# Antibody variants against a DUF4783 domain-containing protein

The surface this antibody covers on its target, a DUF4783 domain-containing protein from Cytophagales, is made of strands, neighbouring acidic loops and part of a helix. It offers exposed backbone groups alongside hydrophobic and charged side chains.

Target sequence: MMRTFKMKDFLLLLLTISLFTFTGHTLQAQSDVTNGAKAALKSGNSRELAKYFNSSIELIVEAENVDMDKVSNAQAELILKTFFQKYPAKDFTYGHQGSSPEGLQYSTGTYQSANGSFLVYMVVKQFGGKYLIDRIDFRNQ

Starting antibody Fv: VH: QVQLVQSGAEVKKPGASVKVSCKAFGYTFTDSNIHWVRQAPGQGLEWVGWINPLFVLIRYAQKFQGRVTMTRDTSISTAYMELSRLRSDDTAVYYCARRRQRKRGILDSWGQGTMVTVSS VL: DIQMTQSPSSVSASVGDRVTIACQASQYIGNYLNWYQQRPGKAPQLLIYAASKLQSGVPSRFSGSGSGTDFTLTINSLQPEDFATYYCQQAYEGRLTFGGGTKLEIK

Predicted complex (target, then binder):
Amino acid sequence: MMRTFKMKDFLLLLLTISLFTFTGHTLQAQSDVTNGAKAALKSGNSRELAKYFNSSIELIVEAENVDMDKVSNAQAELILKTFFQKYPAKDFTYGHQGSSPEGLQYSTGTYQSANGSFLVYMVVKQFGGKYLIDRIDFRNQ
Amino acid sequence: QVQLVQSGAEVKKPGASVKVSCKAFGYTFTDSNIHWVRQAPGQGLEWVGWINPLFVLIRYAQKFQGRVTMTRDTSISTAYMELSRLRSDDTAVYYCARRRQRKRGILDSWGQGTMVTVSS
Amino acid sequence: DIQMTQSPSSVSASVGDRVTIACQASQYIGNYLNWYQQRPGKAPQLLIYAASKLQSGVPSRFSGSGSGTDFTLTINSLQPEDFATYYCQQAYEGRLTFGGGTKLEIK
């Protein structure tokens, strides 16, 4: 039994390799935001976290009475600086991760502080080939 | 004990503006949002908006967007609500209320109310 | 916006009666539902928060129940001072909305 390898099969293999490579690059870029945000949250560093923000984001910080559809990156950094000063970080761990039917990528996690524990909800979107945080919530548990 | 004390009654003509004040006592003013809620005579409660006095973040009810301005002066622990281009159907008692810290939308302390009458 | 529908709009009852007031949200709001009492000529006062938790100083004859979209305020053994209007209010979104109110009149 002889199996011939056609030009179409070779081109399909290259196409699937390209698609996998592109998908891998996309996952790596999303992984950079995911890992960077985790590190910033574990250290309670608003400036480091804000590096992953879009130019404006949706922000909820229940402990600071903040619930805004849109705040600038700079304003979000200042609000979160105040939050991290009041609730110094002990740890942050991811929980669930997924995507919506519309292609939004979301994560949940727990921010631990000596002064309280907070549910974190995060939405990451792609903007011009770059993954950025578009929403972050800190909710009282 | 938490107390919110509002400015006195106002009588205005249509087209004018009114500015109601709400002075806070008994807590750190910047720790809680101040909500504004109005009640027309014989009617129910209607939410106008809130201000976060620490960060000066504001949300208005859609109905009031473009006519209401919420401000504060942290040096005297006072919030303000200004409503412009008054109409007769803006006649109401205007309340300020404090949101309970770290809780969403629980209005646990209310001012005494300010009657605003709009008549020609 | 989330619409809050109260029923009945008014109720007459005698001292000692059990009174039940209903509140329905136009969408799921979890337990983010508060109840307020407003006596004639006075500011509203917080009665119940998180659907079922009594505010400090509120008599135990008041209770709240429900979750999701359907909520109930119950007054067991109605007292003369309970003559008031009662409002529900959703706290699920940052923009608050109130129910239309229920006026409780004592026979």

Antibody residues carry the label HC (heavy chain) or LC (light chain), and residues without a chain label belong to the target. Numbering is sequential along each chain rather than following an antibody scheme. All structures and outcomes are computed rather than measured, with each effect inferred by comparing predicted interfaces. Every round starts from the parent sequence, the best design up to that point.

## Round 1. HC R102W

HC Arg102, in CDR-H3, rests against the target's Ala63 and makes a backbone hydrogen bond to Asn140. With tryptophan in its place, the design comes out level in the prediction, and the parent sequence is unchanged. The indole lies against Tyr87 and Asn140, apparently trading the old contacts for others of similar value.

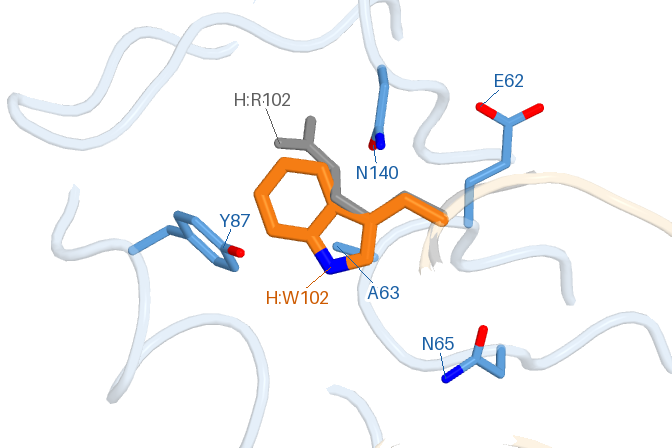
HC R102W near target Ala63, Tyr87 and Asn140, with the earlier binder laid onto the new pose, the old side chain gray, the new one orange and target residues blue. Each close-up shows one of several predicted models, with close polar atoms joined by dashes; some don't hold up in repeat predictions, and the text doesn't count them.

## Round 2. HC P53I

Isoleucine replaces HC Pro53, a CDR-H2 residue with no consistent target contact. The variant comes out ahead in the prediction and becomes the parent sequence. HC Ile53 has no lasting contact either, so contacts do not explain the gain. Removing the proline's constraint may let the loop settle more favourably.

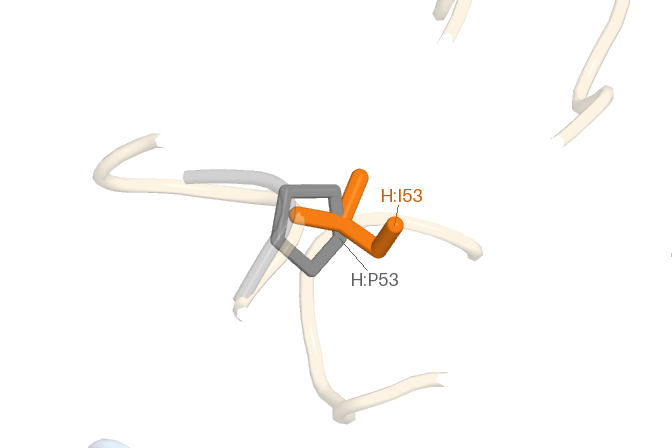
HC P53I, with no target residue near enough to be drawn.

## Round 3. HC S32A and HC R99I

HC Ser32 in CDR-H1, which only grazes Asn65, becomes alanine, while HC Arg99 in CDR-H3, which lies against Asn65, becomes isoleucine. Together they come out behind in the prediction and are dropped. The new residues meet Asn65 much as before, but HC Arg102 loses touch with Ala63, and HC Arg104 with Glu62. This suggests a shift in CDR-H3, though neither mutation can be blamed individually.

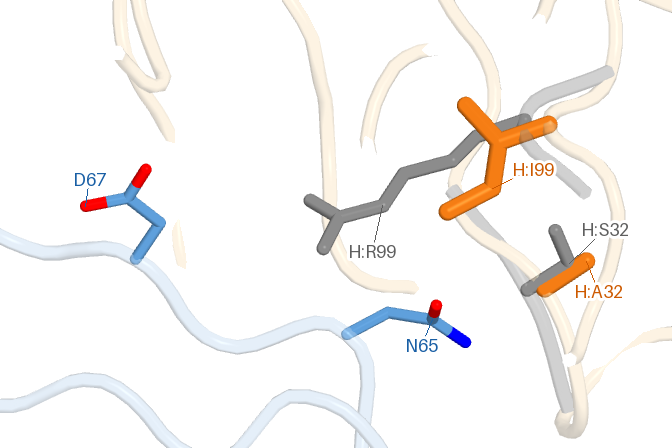
HC S32A and HC R99I with target Asn65 and Asp67.

## Round 4. HC F55Y

The ring of HC Phe55 in CDR-H2 nestles among Glu64, Val66 and the helical residues Ile79 and Thr82. Changing it to tyrosine puts the design behind in the prediction, so phenylalanine stays. HC Tyr55 keeps the same neighbours and adds a hydrogen bond to Glu64. That bond may not repay the cost of stripping water from a hydroxyl in a partly hydrophobic site.

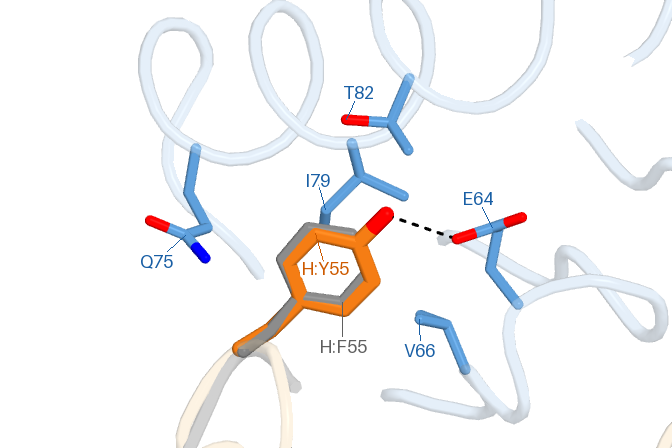
HC F55Y among target Glu64, Val66, Gln75, Ile79 and Thr82.

## Round 5. HC N33H

HC Asn33 in CDR-H1 sits against Asn65 and hydrogen-bonds to its backbone. Histidine here comes out far behind in the prediction and is discarded. The variant cannot be placed reliably on the target, leaving its contacts unknown. Although histidine can form hydrogen bonds, its ring probably cannot match the geometry of the smaller amide.

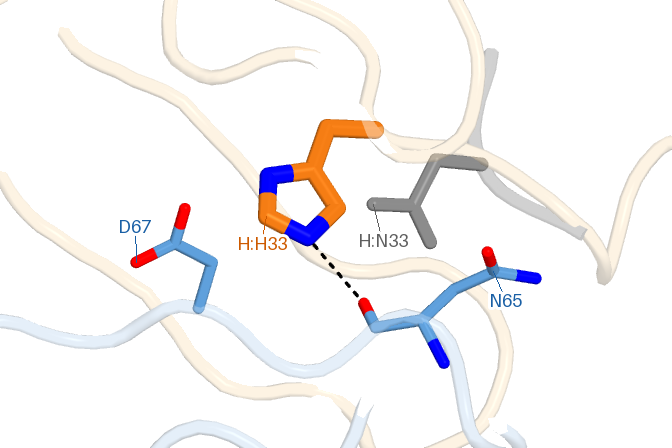
HC N33H with target Asn65 and Asp67.

## Round 6. HC N33L

The same HC Asn33, bonded to the backbone of Asn65, now becomes leucine. The prediction places this variant far behind the parent sequence, which keeps asparagine. Again, no trustworthy arrangement of the complex emerges. Leucine resembles asparagine in shape but has no polar side-chain atoms, suggesting that the hydrogen bond matters as well as the fit.

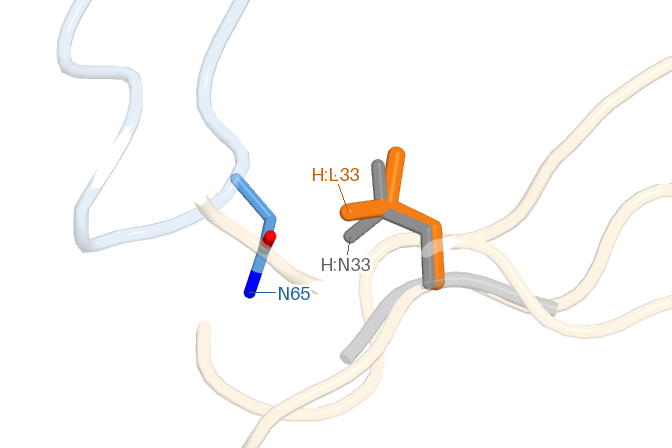
HC N33L beside target Asn65, with the variant laid onto the earlier design's pose.

## Round 7. HC D31S and HC R99Y

Serine replaces HC Asp31, whose backbone hydrogen-bonds to Asn65, and tyrosine replaces HC Arg99, which leans on that same residue. The pair comes out behind in the prediction and is not retained. HC Ser31 preserves the backbone bond, but HC Tyr99 hardly reaches Asn65. HC Gln101 gains contact with Glu62 as HC Arg104 loses it, and HC Arg102 gives up its contact with Ala63 and its bond to Asn140. A rearranged CDR-H3 is a plausible cause, but either mutation could contribute.

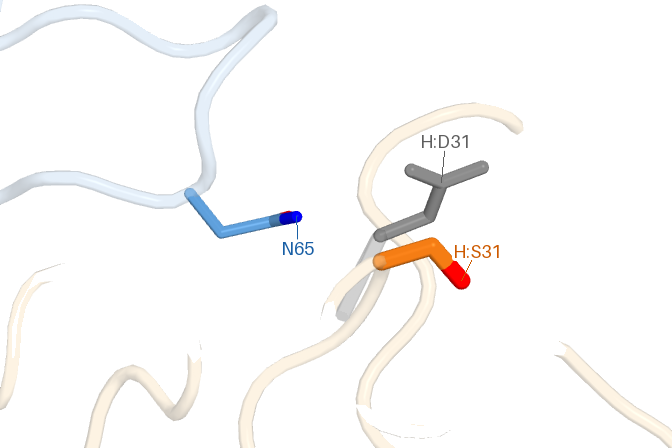
HC D31S beside target Asn65.

## Round 8. HC R102G

In the current parent sequence, HC Arg102 touches Ala63, hydrogen-bonds to Tyr87 and makes backbone bonds to Asn65 and Asn140. Reducing it to glycine brings the design out ahead in the prediction, and the mutation is carried forward. Only the backbone bonds remain. With tryptophan no better than arginine, the main chain seems to be what counts, and glycine may let it adopt a less strained conformation.

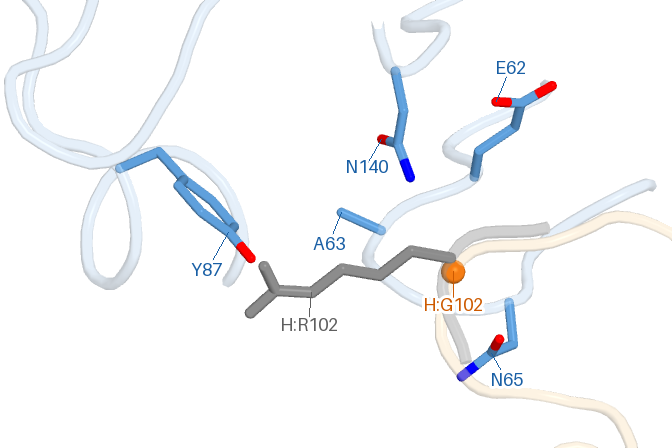
HC R102G with target Glu62, Ala63, Asn65, Tyr87 and Asn140.

## Round 9. HC D31L

HC Asp31, linked to Asn65 through its own backbone, changes to leucine. This design falls behind in the prediction and is set aside. The backbone bond survives, so direct contacts do not account for the loss. Aspartate may suit a water-exposed position better, or benefit from the positive charge of nearby Lys86.

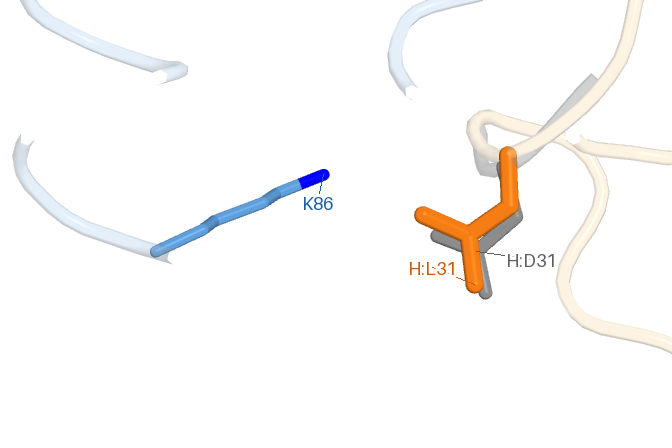
HC D31L with target Lys86.

## Round 10. LC E93L

Leucine replaces LC Glu93 in CDR-L3, which merely brushes Asp67. The prediction shows little difference, and the parent sequence stands. LC Leu93 is just as peripheral, which probably explains the tolerance. Elsewhere, HC Arg104 gains a salt bridge to Glu62 without evident net benefit.

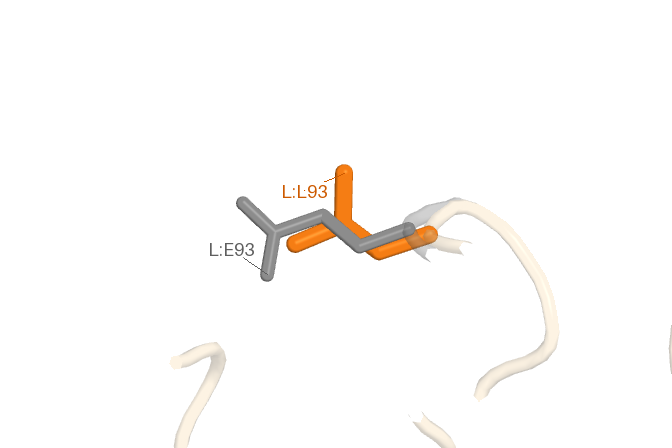
LC E93L, with no target residue close enough to appear.

## Round 11. HC F55K

HC Phe55, seated against Glu64, Val66, Ile79 and Thr82, becomes lysine. The variant comes out far behind in the prediction and goes no further. Its placement is too uncertain to assign contacts. A flexible, charged side chain is presumably a poor substitute for a flat, nonpolar ring beside valine and isoleucine, consistent with the smaller penalty for tyrosine.

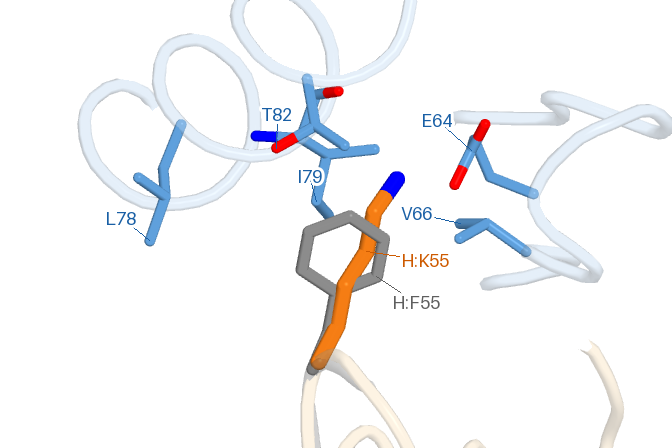
HC F55K laid onto the earlier design's pose, with target Glu64, Val66, Leu78, Ile79 and Thr82.

## Round 12. HC R99H

HC Arg99, resting on Asn65, is exchanged for histidine. The designs finish about even in the prediction, so arginine remains. HC His99 still lies against Asn65, while HC Arg59 gains a salt bridge to Asp67. Arginine itself therefore appears dispensable at HC position 99.

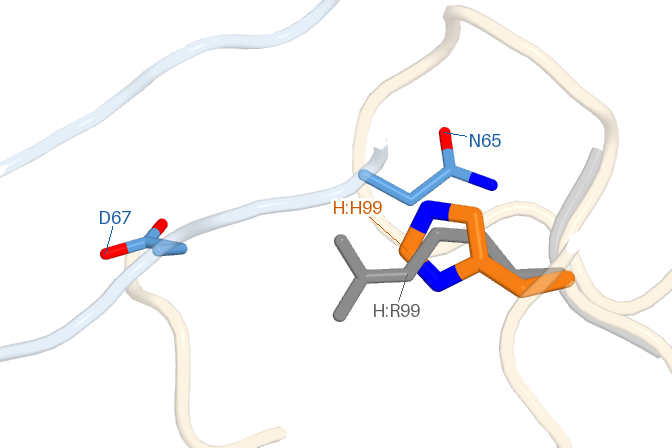
HC R99H with target Asn65 and Asp67.

## Round 13. LC Y32L

LC Tyr32 in CDR-L1 hydrogen-bonds to Arg139. Substituting leucine leaves the design neither ahead nor behind in the prediction, and the parent sequence is kept. LC Leu32 has no persistent target contact, implying that the lost bond contributes little.

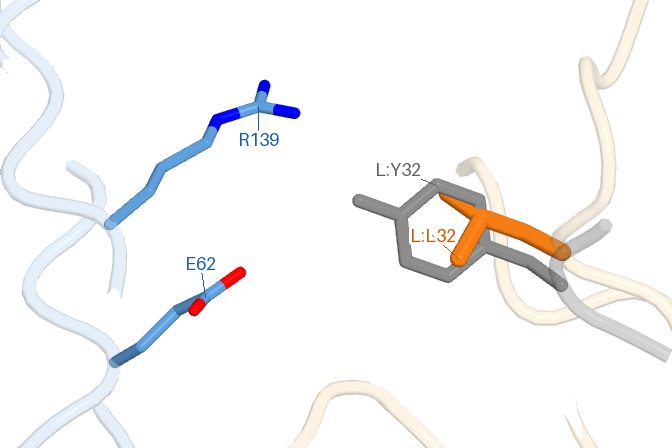
LC Y32L with target Glu62 and Arg139.

## Round 14. HC R59Y and HC K103S

HC Arg59 in CDR-H2 hydrogen-bonds to the backbone of Asp67, lies along Met68 and Asp69, and forms a salt bridge with Asp69. It becomes tyrosine, while HC Lys103 in CDR-H3, which only skims Glu62 and Asn65, becomes serine. The combination comes out far ahead in the prediction, and both mutations join the parent sequence.

HC Tyr59 rests on Met68 and hydrogen-bonds to Asp69, HC Ser103 remains marginal, and HC Arg104 gains a salt bridge to Glu62. An aromatic ring may suit the methionine, and serine may help CDR-H3 settle, but their contributions cannot be separated.

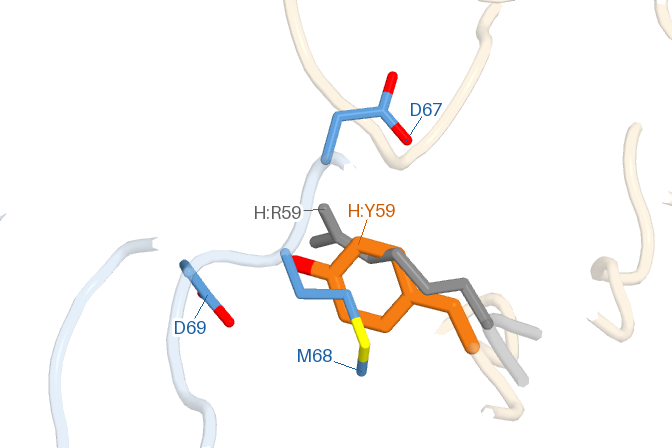
HC R59Y with target Asp67, Met68 and Asp69.

## The resulting design and the target's preferences

The best design combines HC P53I, R59Y, R102G and K103S. It comes out far ahead of the starting antibody in the prediction, and its interface is modelled with confidence.

Final antibody Fv: VH: QVQLVQSGAEVKKPGASVKVSCKAFGYTFTDSNIHWVRQAPGQGLEWVGWINILFVLIYYAQKFQGRVTMTRDTSISTAYMELSRLRSDDTAVYYCARRRQGSRGILDSWGQGTMVTVSS VL: DIQMTQSPSSVSASVGDRVTIACQASQYIGNYLNWYQQRPGKAPQLLIYAASKLQSGVPSRFSGSGSGTDFTLTINSLQPEDFATYYCQQAYEGRLTFGGGTKLEIK

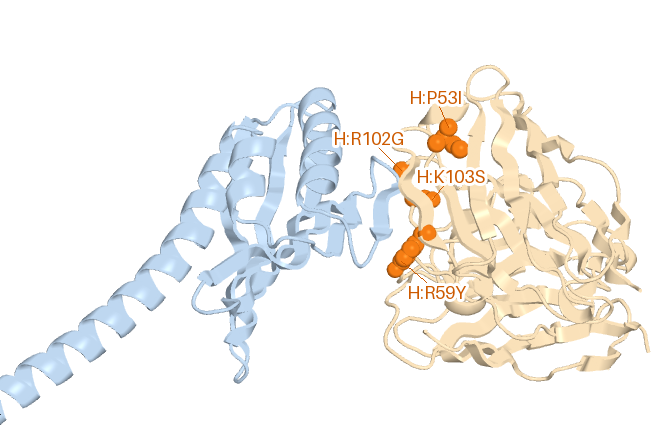
The whole final complex, with the target pale blue, the binder pale orange and side chains that differ from the start as orange spheres.

The predictions favour a heavy chain that hydrogen-bonds closely around Asn65. HC Asn33 and HC Asn52 offer small amides to the target's backbone, while HC Asp31 and HC Gly102 bond through their own main chains. Beside this polar centre, HC Phe55 and HC Leu57 cover Val66 and Ile79 with nonpolar side chains, and the aromatic HC Trp50 and HC Tyr59 meet Met68. HC Arg104 supplies a positive charge opposite Glu62.

Isoleucine is favoured over proline at HC position 53, glycine over arginine at HC position 102, and HC Tyr59 with HC Ser103 as a pair. The light-chain mutations tested and HC R99H make little difference. The predictions argue most strongly against histidine or leucine in place of HC Asn33 and lysine in place of HC Phe55. They also disfavour HC F55Y, HC D31L and the paired mutations that put isoleucine or tyrosine at HC position 99. Above all, they favour keeping a small amide against the Asn65 backbone and a nonpolar ring between strand and helix.